Student: An arginine stands out on a largely acidic, helical face of the target, UniProt B9LUV3. How does this antibody Fv meet it?

Target sequence: MVSLGLVVARFNDSVTEPMAEAAREAATDRDAVIVDEVSVPGAYDSPLAADRLARRDDVDAVAVVGAIVTGDTDHDHVIASATADKLTQVSLDRDTPVTFGVSGPGMSGAEARERIDKGADAAEAAIDLADELD

Starting design: VH: QVQLVQSGAEVKKPGASVKVSCKGSGYTFTKYAMHWVRQAPGQRLEWIGQIYPGESNTVYNQKFKGRVTLTVDISASTAYMELSSLRSEDTAVYYCARGKFTYTTGDYMDVWGQGTLVTVSS VL: DVVMTQSPLSLPVTPGEPASISCRSSQSLLWNKGKTYLNWYLQKPGQSPQLLIYGISNTFSGVPDRFSGSGSGTDFTLKISRVEAEDVGVYYCMQHTHYPETFGQGTKVEIK

Tutor: That is target Arg113, surrounded by VL Trp31, VL Tyr37 and CDR-L3. Nearby, CDR-H3 aromatics lie against the helices, and CDR-L1 lysines pair with target carboxylates. Numbering is sequential along each chain, and antibody residues are marked VH or VL. All the structures and outcomes here are computed predictions, with no experimental test behind them.

Student: With the starting design as the template, what comes of VH phenylalanine 101 to aspartate plus VH threonine 104 to lysine, both in CDR-H3?

Tutor: Predicted affinity is about the same, so the template stays. VH Phe101 rests on target Pro18 and Ile116, whereas aspartate keeps only Ile116. Either residue at VH 104 merely grazes target Glu21 and Glu25. New contacts around target Asp13 to Val15 may offset the loss of hydrogen bonds to target Ser14 and Arg113.

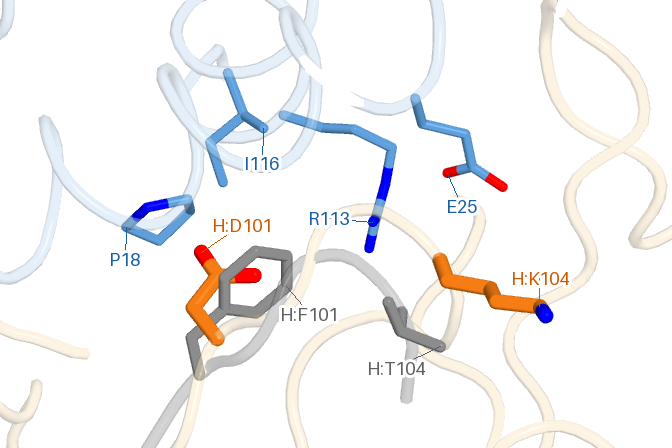
VH phenylalanine 101 to aspartate and threonine 104 to lysine, with old side chains gray, new ones orange, and target Pro18, Glu25, Arg113 and Ile116 blue. Dashes in these pictures mark polar contacts in a single prediction; the description keeps to bonds found in a majority of the models.

Student: And VH glutamate 55 to tryptophan, in CDR-H2, with VH threonine 104 to glutamine?

Tutor: That variant is far less likely to bind, by the model. VH Glu55 lies against target Asn12 and hydrogen-bonds to Ser14. A bulky indole may not fit that polar spot, but the variant has no reliable placement, and neither edit can be blamed alone.

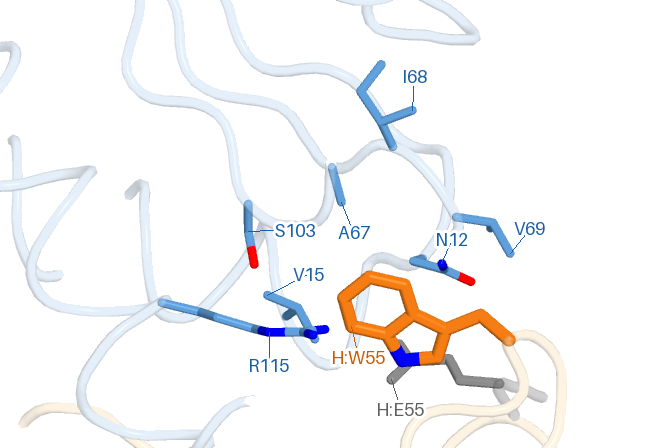
VH glutamate 55 to tryptophan, with target residues including Asn12 and Val15.

Student: What about VH glutamate 55 to glycine with VL histidine 96 to tryptophan, in CDR-L3?

Tutor: The pair is predicted to destabilize the complex greatly, and the new contacts are uncertain. Glycine cannot supply the side-chain hydrogen bond to target Ser14. VL His96 holds target Arg113 through a backbone hydrogen bond, which a larger ring could disturb by reshaping the loop.

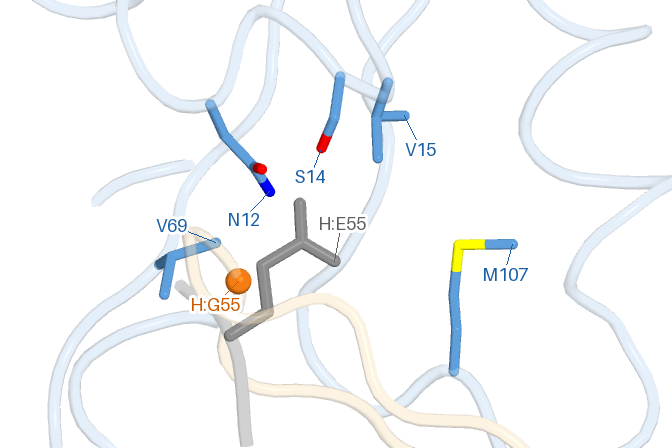
VH glutamate 55 to glycine, with target residues including Asn12, Ser14 and Val15.

Student: How does VH threonine 104 to arginine fare with VL asparagine 32 to serine, in CDR-L1?

Tutor: It is predicted to bind more tightly, and both edits enter the template. Serine keeps the asparagine's hydrogen bond to target Asp117, VH Arg104 finds no steady partner, and VL Tyr99 loses its hydrogen bond to target Arg113. These contacts don't explain the gain, though added positive charge may suit the acidic surface.

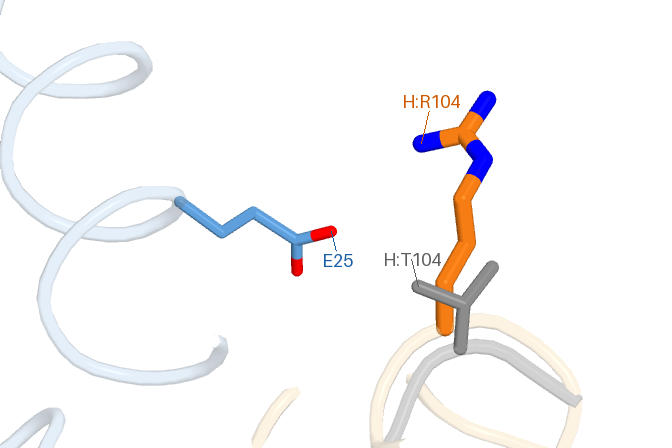
VH threonine 104 to arginine, with target Glu25.

Student: What follows from VH alanine 33 to aspartate, in CDR-H1, and VL lysine 33 to asparagine?

Tutor: They are expected to reduce affinity sharply. VH Ala33 has no regular contact, but VL Lys33 forms salt bridges with target Asp121 and Glu124. No dependable arrangement emerges for the variant. Removing a cation while adding an anion plausibly works against so acidic a site.

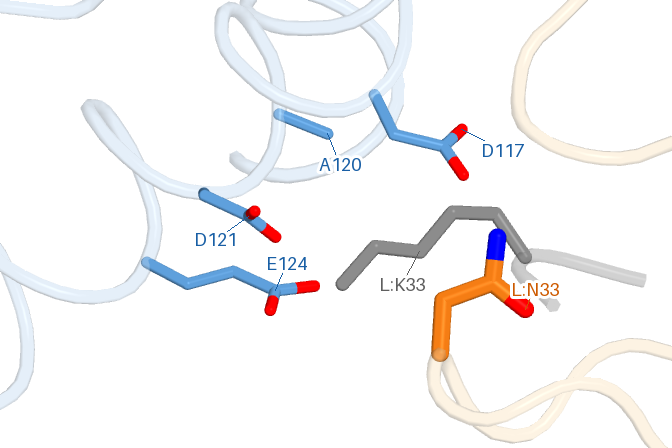
VL lysine 33 to asparagine, with target Asp117, Ala120, Asp121 and Glu124.

Student: And VH alanine 33 to methionine with VL threonine 97 to aspartate?

Tutor: This variant is predicted to bind more weakly. Methionine reaches target Met107, and aspartate forms a salt bridge with target Arg113, which the template's threonine only brushes. However, the antibody shifts, VH Tyr103 leaves target Pro18, and VL His96 loses its backbone hydrogen bond to Arg113. Those losses may outweigh the new pairing.

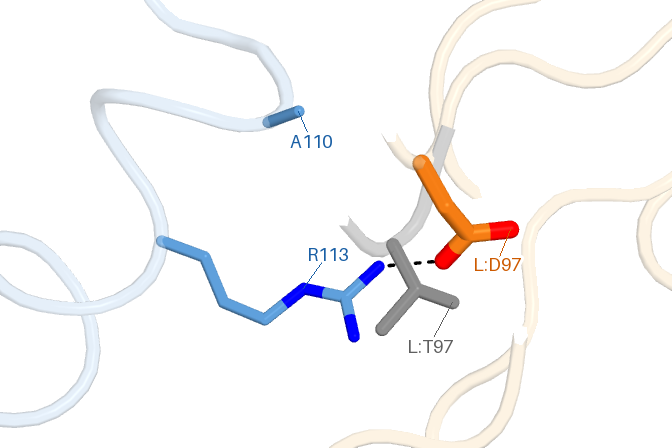
VL threonine 97 to aspartate, with target Ala110 and Arg113.

Student: What about VH arginine 104 to tyrosine with VL serine 32 to asparagine?

Tutor: By the model, binding becomes much less likely. VH Arg104 has no fixed partner in the template, while VL Ser32 hydrogen-bonds to target Asp117; their replacements cannot be placed with confidence. Asparagine makes that same bond in the starting design, so suspicion leans toward the tyrosine, without proof.

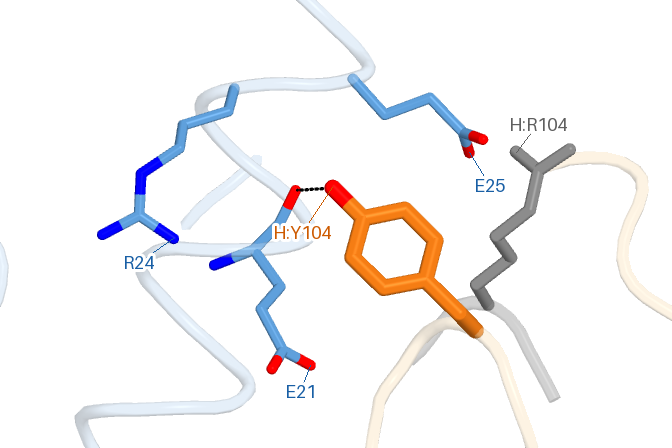
VH arginine 104 to tyrosine, with target Glu21, Arg24 and Glu25.

Student: Suppose VL serine 32 to asparagine comes with VL histidine 96 to tyrosine instead?

Tutor: That is predicted to destabilize the complex severely. The template's residues hydrogen-bond to target Asp117 and Arg113 respectively, and the variant's geometry is too uncertain to read. Both variants with a larger aromatic at VL 96 fare badly, suggesting limited room, although each carries a second edit.

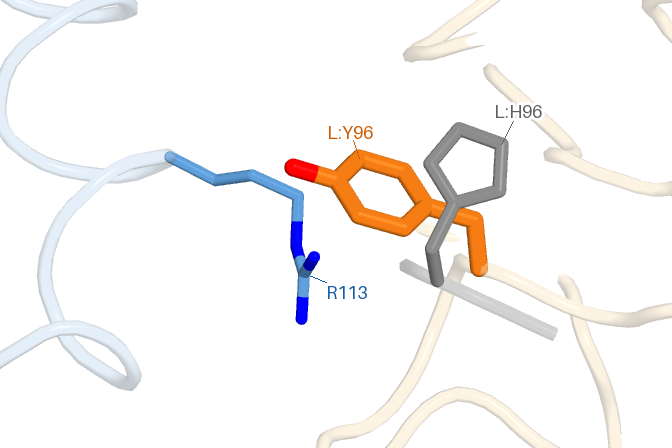
VL histidine 96 to tyrosine, with target Arg113.

Student: How about VH alanine 33 to tryptophan and VL lysine 33 to arginine?

Tutor: Together they are expected to enhance affinity, and both join the template. Tryptophan reaches target Ser14, where alanine has no steady contact. Arginine gives up the lysine's packing against target Asp117 but keeps Ala120 and the salt bridges to Asp121 and Glu124. VL Tyr99 also regains its hydrogen bond to target Arg113. Added packing with charge preserved is a plausible reason, though the credit cannot be divided.

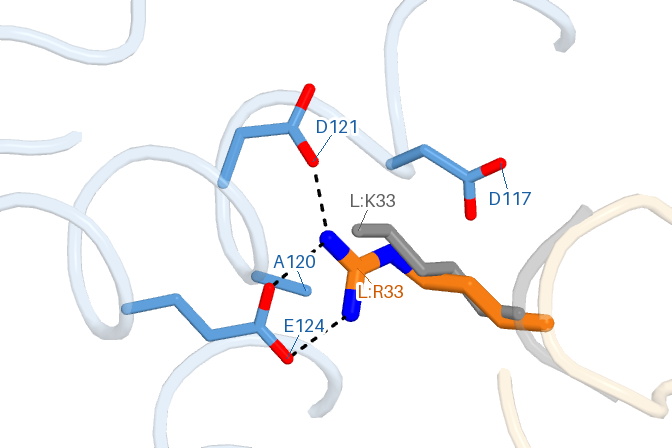
VL lysine 33 to arginine, with target Asp117, Ala120, Asp121 and Glu124.

Student: What does VL glutamate 101 to phenylalanine, in CDR-L3, do alone?

Tutor: It leaves predicted binding essentially unchanged and is not kept. Glutamate only skims target Arg113, and phenylalanine makes no lasting contact. The antibody moves, gaining packing on target Met107 while VH Phe101 and VL Tyr99 let go of Arg113.

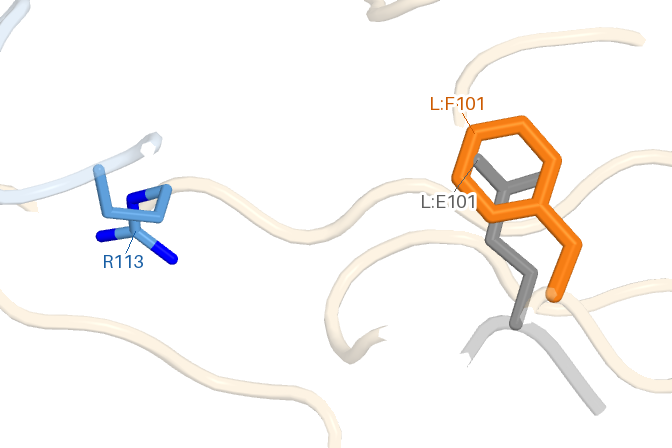
VL glutamate 101 to phenylalanine, with target Arg113.

Student: And VH glutamate 55 to tyrosine?

Tutor: The variant is about as likely to bind, by the model, so the template stands. Glutamate hydrogen-bonds to target Ser14 and the Asp13 backbone, but sits near Asp13's like charge. Tyrosine avoids that repulsion, lies against target Phe11 and Asn12, and bonds to the Asn12 backbone. It looks like an even trade, and shows that a ring can fit here.

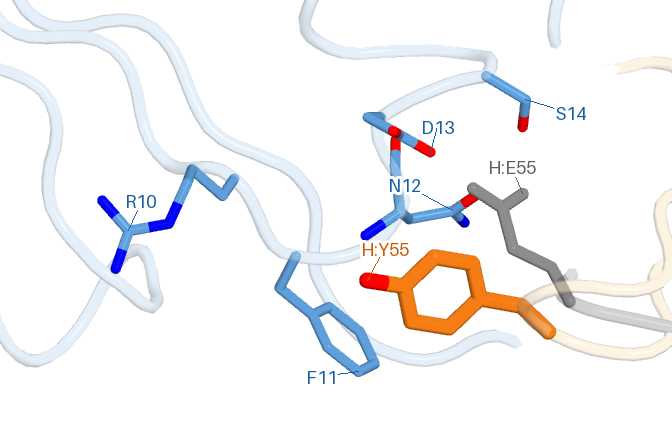
VH glutamate 55 to tyrosine, with target Arg10 through Ser14.

Student: What about VL glutamate 101 to tyrosine?

Tutor: This edit is predicted to stabilize the complex and goes into the template. Where glutamate hardly meets target Arg113, tyrosine both packs against it and hydrogen-bonds to it. VH Tyr103 also gains contact with target Asp117. Since phenylalanine brings no gain, the hydroxyl probably matters, beyond simply adding a ring or removing a charge.

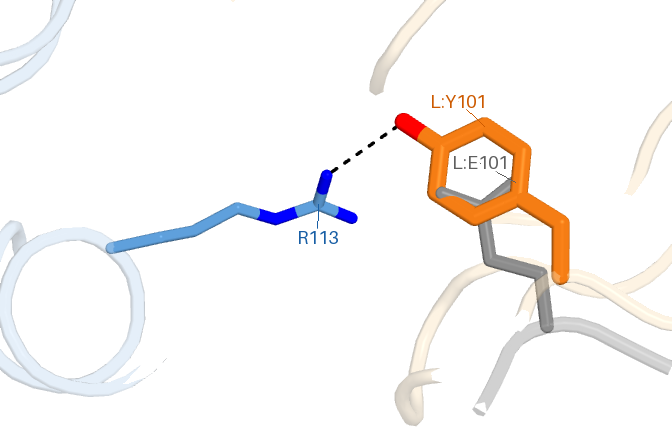
VL glutamate 101 to tyrosine, with target Arg113.

Student: What happens with VL arginine 33 to histidine and VL lysine 35 to asparagine?

Tutor: Weaker binding is predicted, so neither is kept. Histidine offers a hydrogen bond to target Asp121 in place of the salt bridges to Asp121 and Glu124. Asparagine loses the lysine's bridge to target Glu25. Mostly neutral side chains seem poor substitutes for long cations facing these carboxylates.

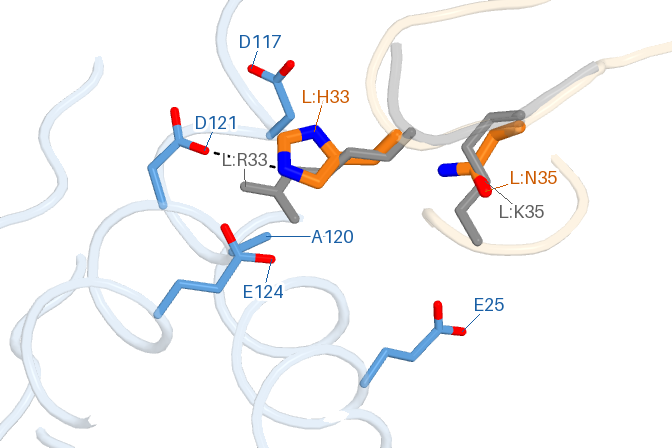
VL arginine 33 to histidine and lysine 35 to asparagine, with target Glu25, Asp117, Ala120, Asp121 and Glu124.

Student: And VH glutamate 55 to tyrosine together with VH phenylalanine 101 to glutamate?

Tutor: The combination is expected to reduce affinity and is set aside. Tyrosine again trades the bond to target Ser14 for contacts around Phe11 and Asn12. VH Glu101 still touches target Pro18 and Ile116 and forms a salt bridge with Arg113, but VH Lys100 loses its bridge to target Glu17. The tyrosine alone makes little difference on the previous template, which points toward the glutamate. A charge may sit poorly on that nonpolar patch, although aspartate there is tolerated alongside VH Lys104.

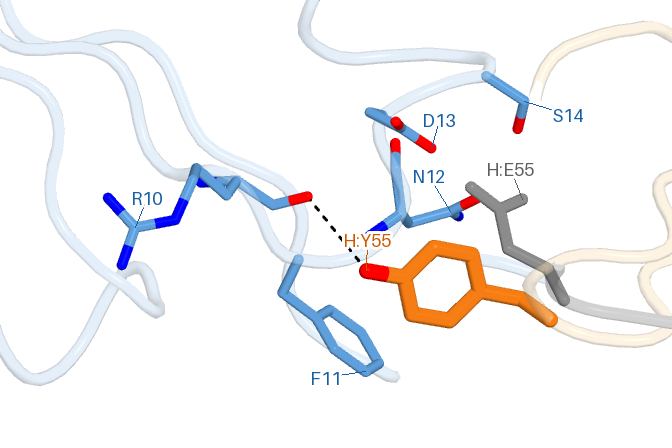
VH glutamate 55 to tyrosine, with target Arg10, Phe11, Asn12, Asp13 and Ser14.

Student: Which design comes out best overall?

Tutor: The one combining VH Trp33 and Arg104 with VL Ser32, Arg33 and Tyr101. It is predicted to bind far more tightly than the starting design, with a confidently modelled interface.

Its sequence: VH: QVQLVQSGAEVKKPGASVKVSCKGSGYTFTKYWMHWVRQAPGQRLEWIGQIYPGESNTVYNQKFKGRVTLTVDISASTAYMELSSLRSEDTAVYYCARGKFTYRTGDYMDVWGQGTLVTVSS VL: DVVMTQSPLSLPVTPGEPASISCRSSQSLLWSRGKTYLNWYLQKPGQSPQLLIYGISNTFSGVPDRFSGSGSGTDFTLKISRVEAEDVGVYYCMQHTHYPYTFGQGTKVEIK

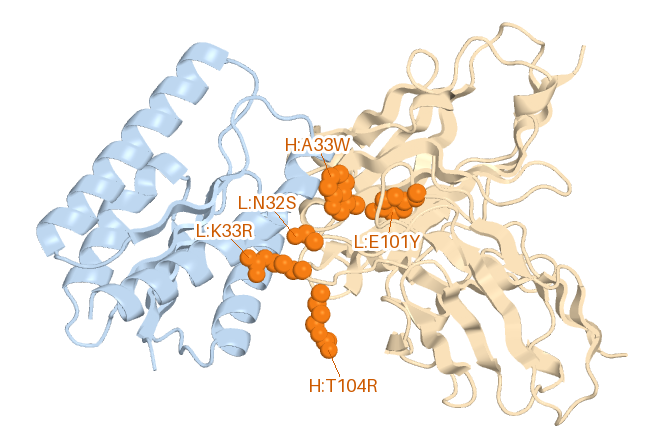
The whole complex, target pale blue and antibody pale orange, with side chains that differ from the start as orange spheres.

Student: So what does this target want from a binder?

Tutor: The predictions favor surrounding target Arg113 with tyrosines that both pack and hydrogen-bond, at VL 99 and 101, while preserving the backbone bond from VL His96. They favor long cations at VL 33 and 35 for target Asp121, Glu124 and Glu25, and a small hydrogen-bonding residue at VL 32 for Asp117. VH Lys31 and Lys100 pair with target Asp13 and Glu17, and VH Arg104 makes a backbone hydrogen bond with Glu21. Aromatics supply the packing: VH Phe101 and Tyr103 over target Pro18 and Ile116, and VH Trp33 on target Ser14. VH 55 accepts glutamate or tyrosine, each able to hydrogen-bond near target Asp13.

The warnings come from paired edits, so they are less certain. The predictions disfavor stripping positive charge from CDR-L1, larger rings at VL 96, glycine or tryptophan at VH 55, and tyrosine at VH 104. They also caution against adding an acid just to pair with target Arg113, since both variants that gain that salt bridge lose other contacts and are predicted to bind more weakly.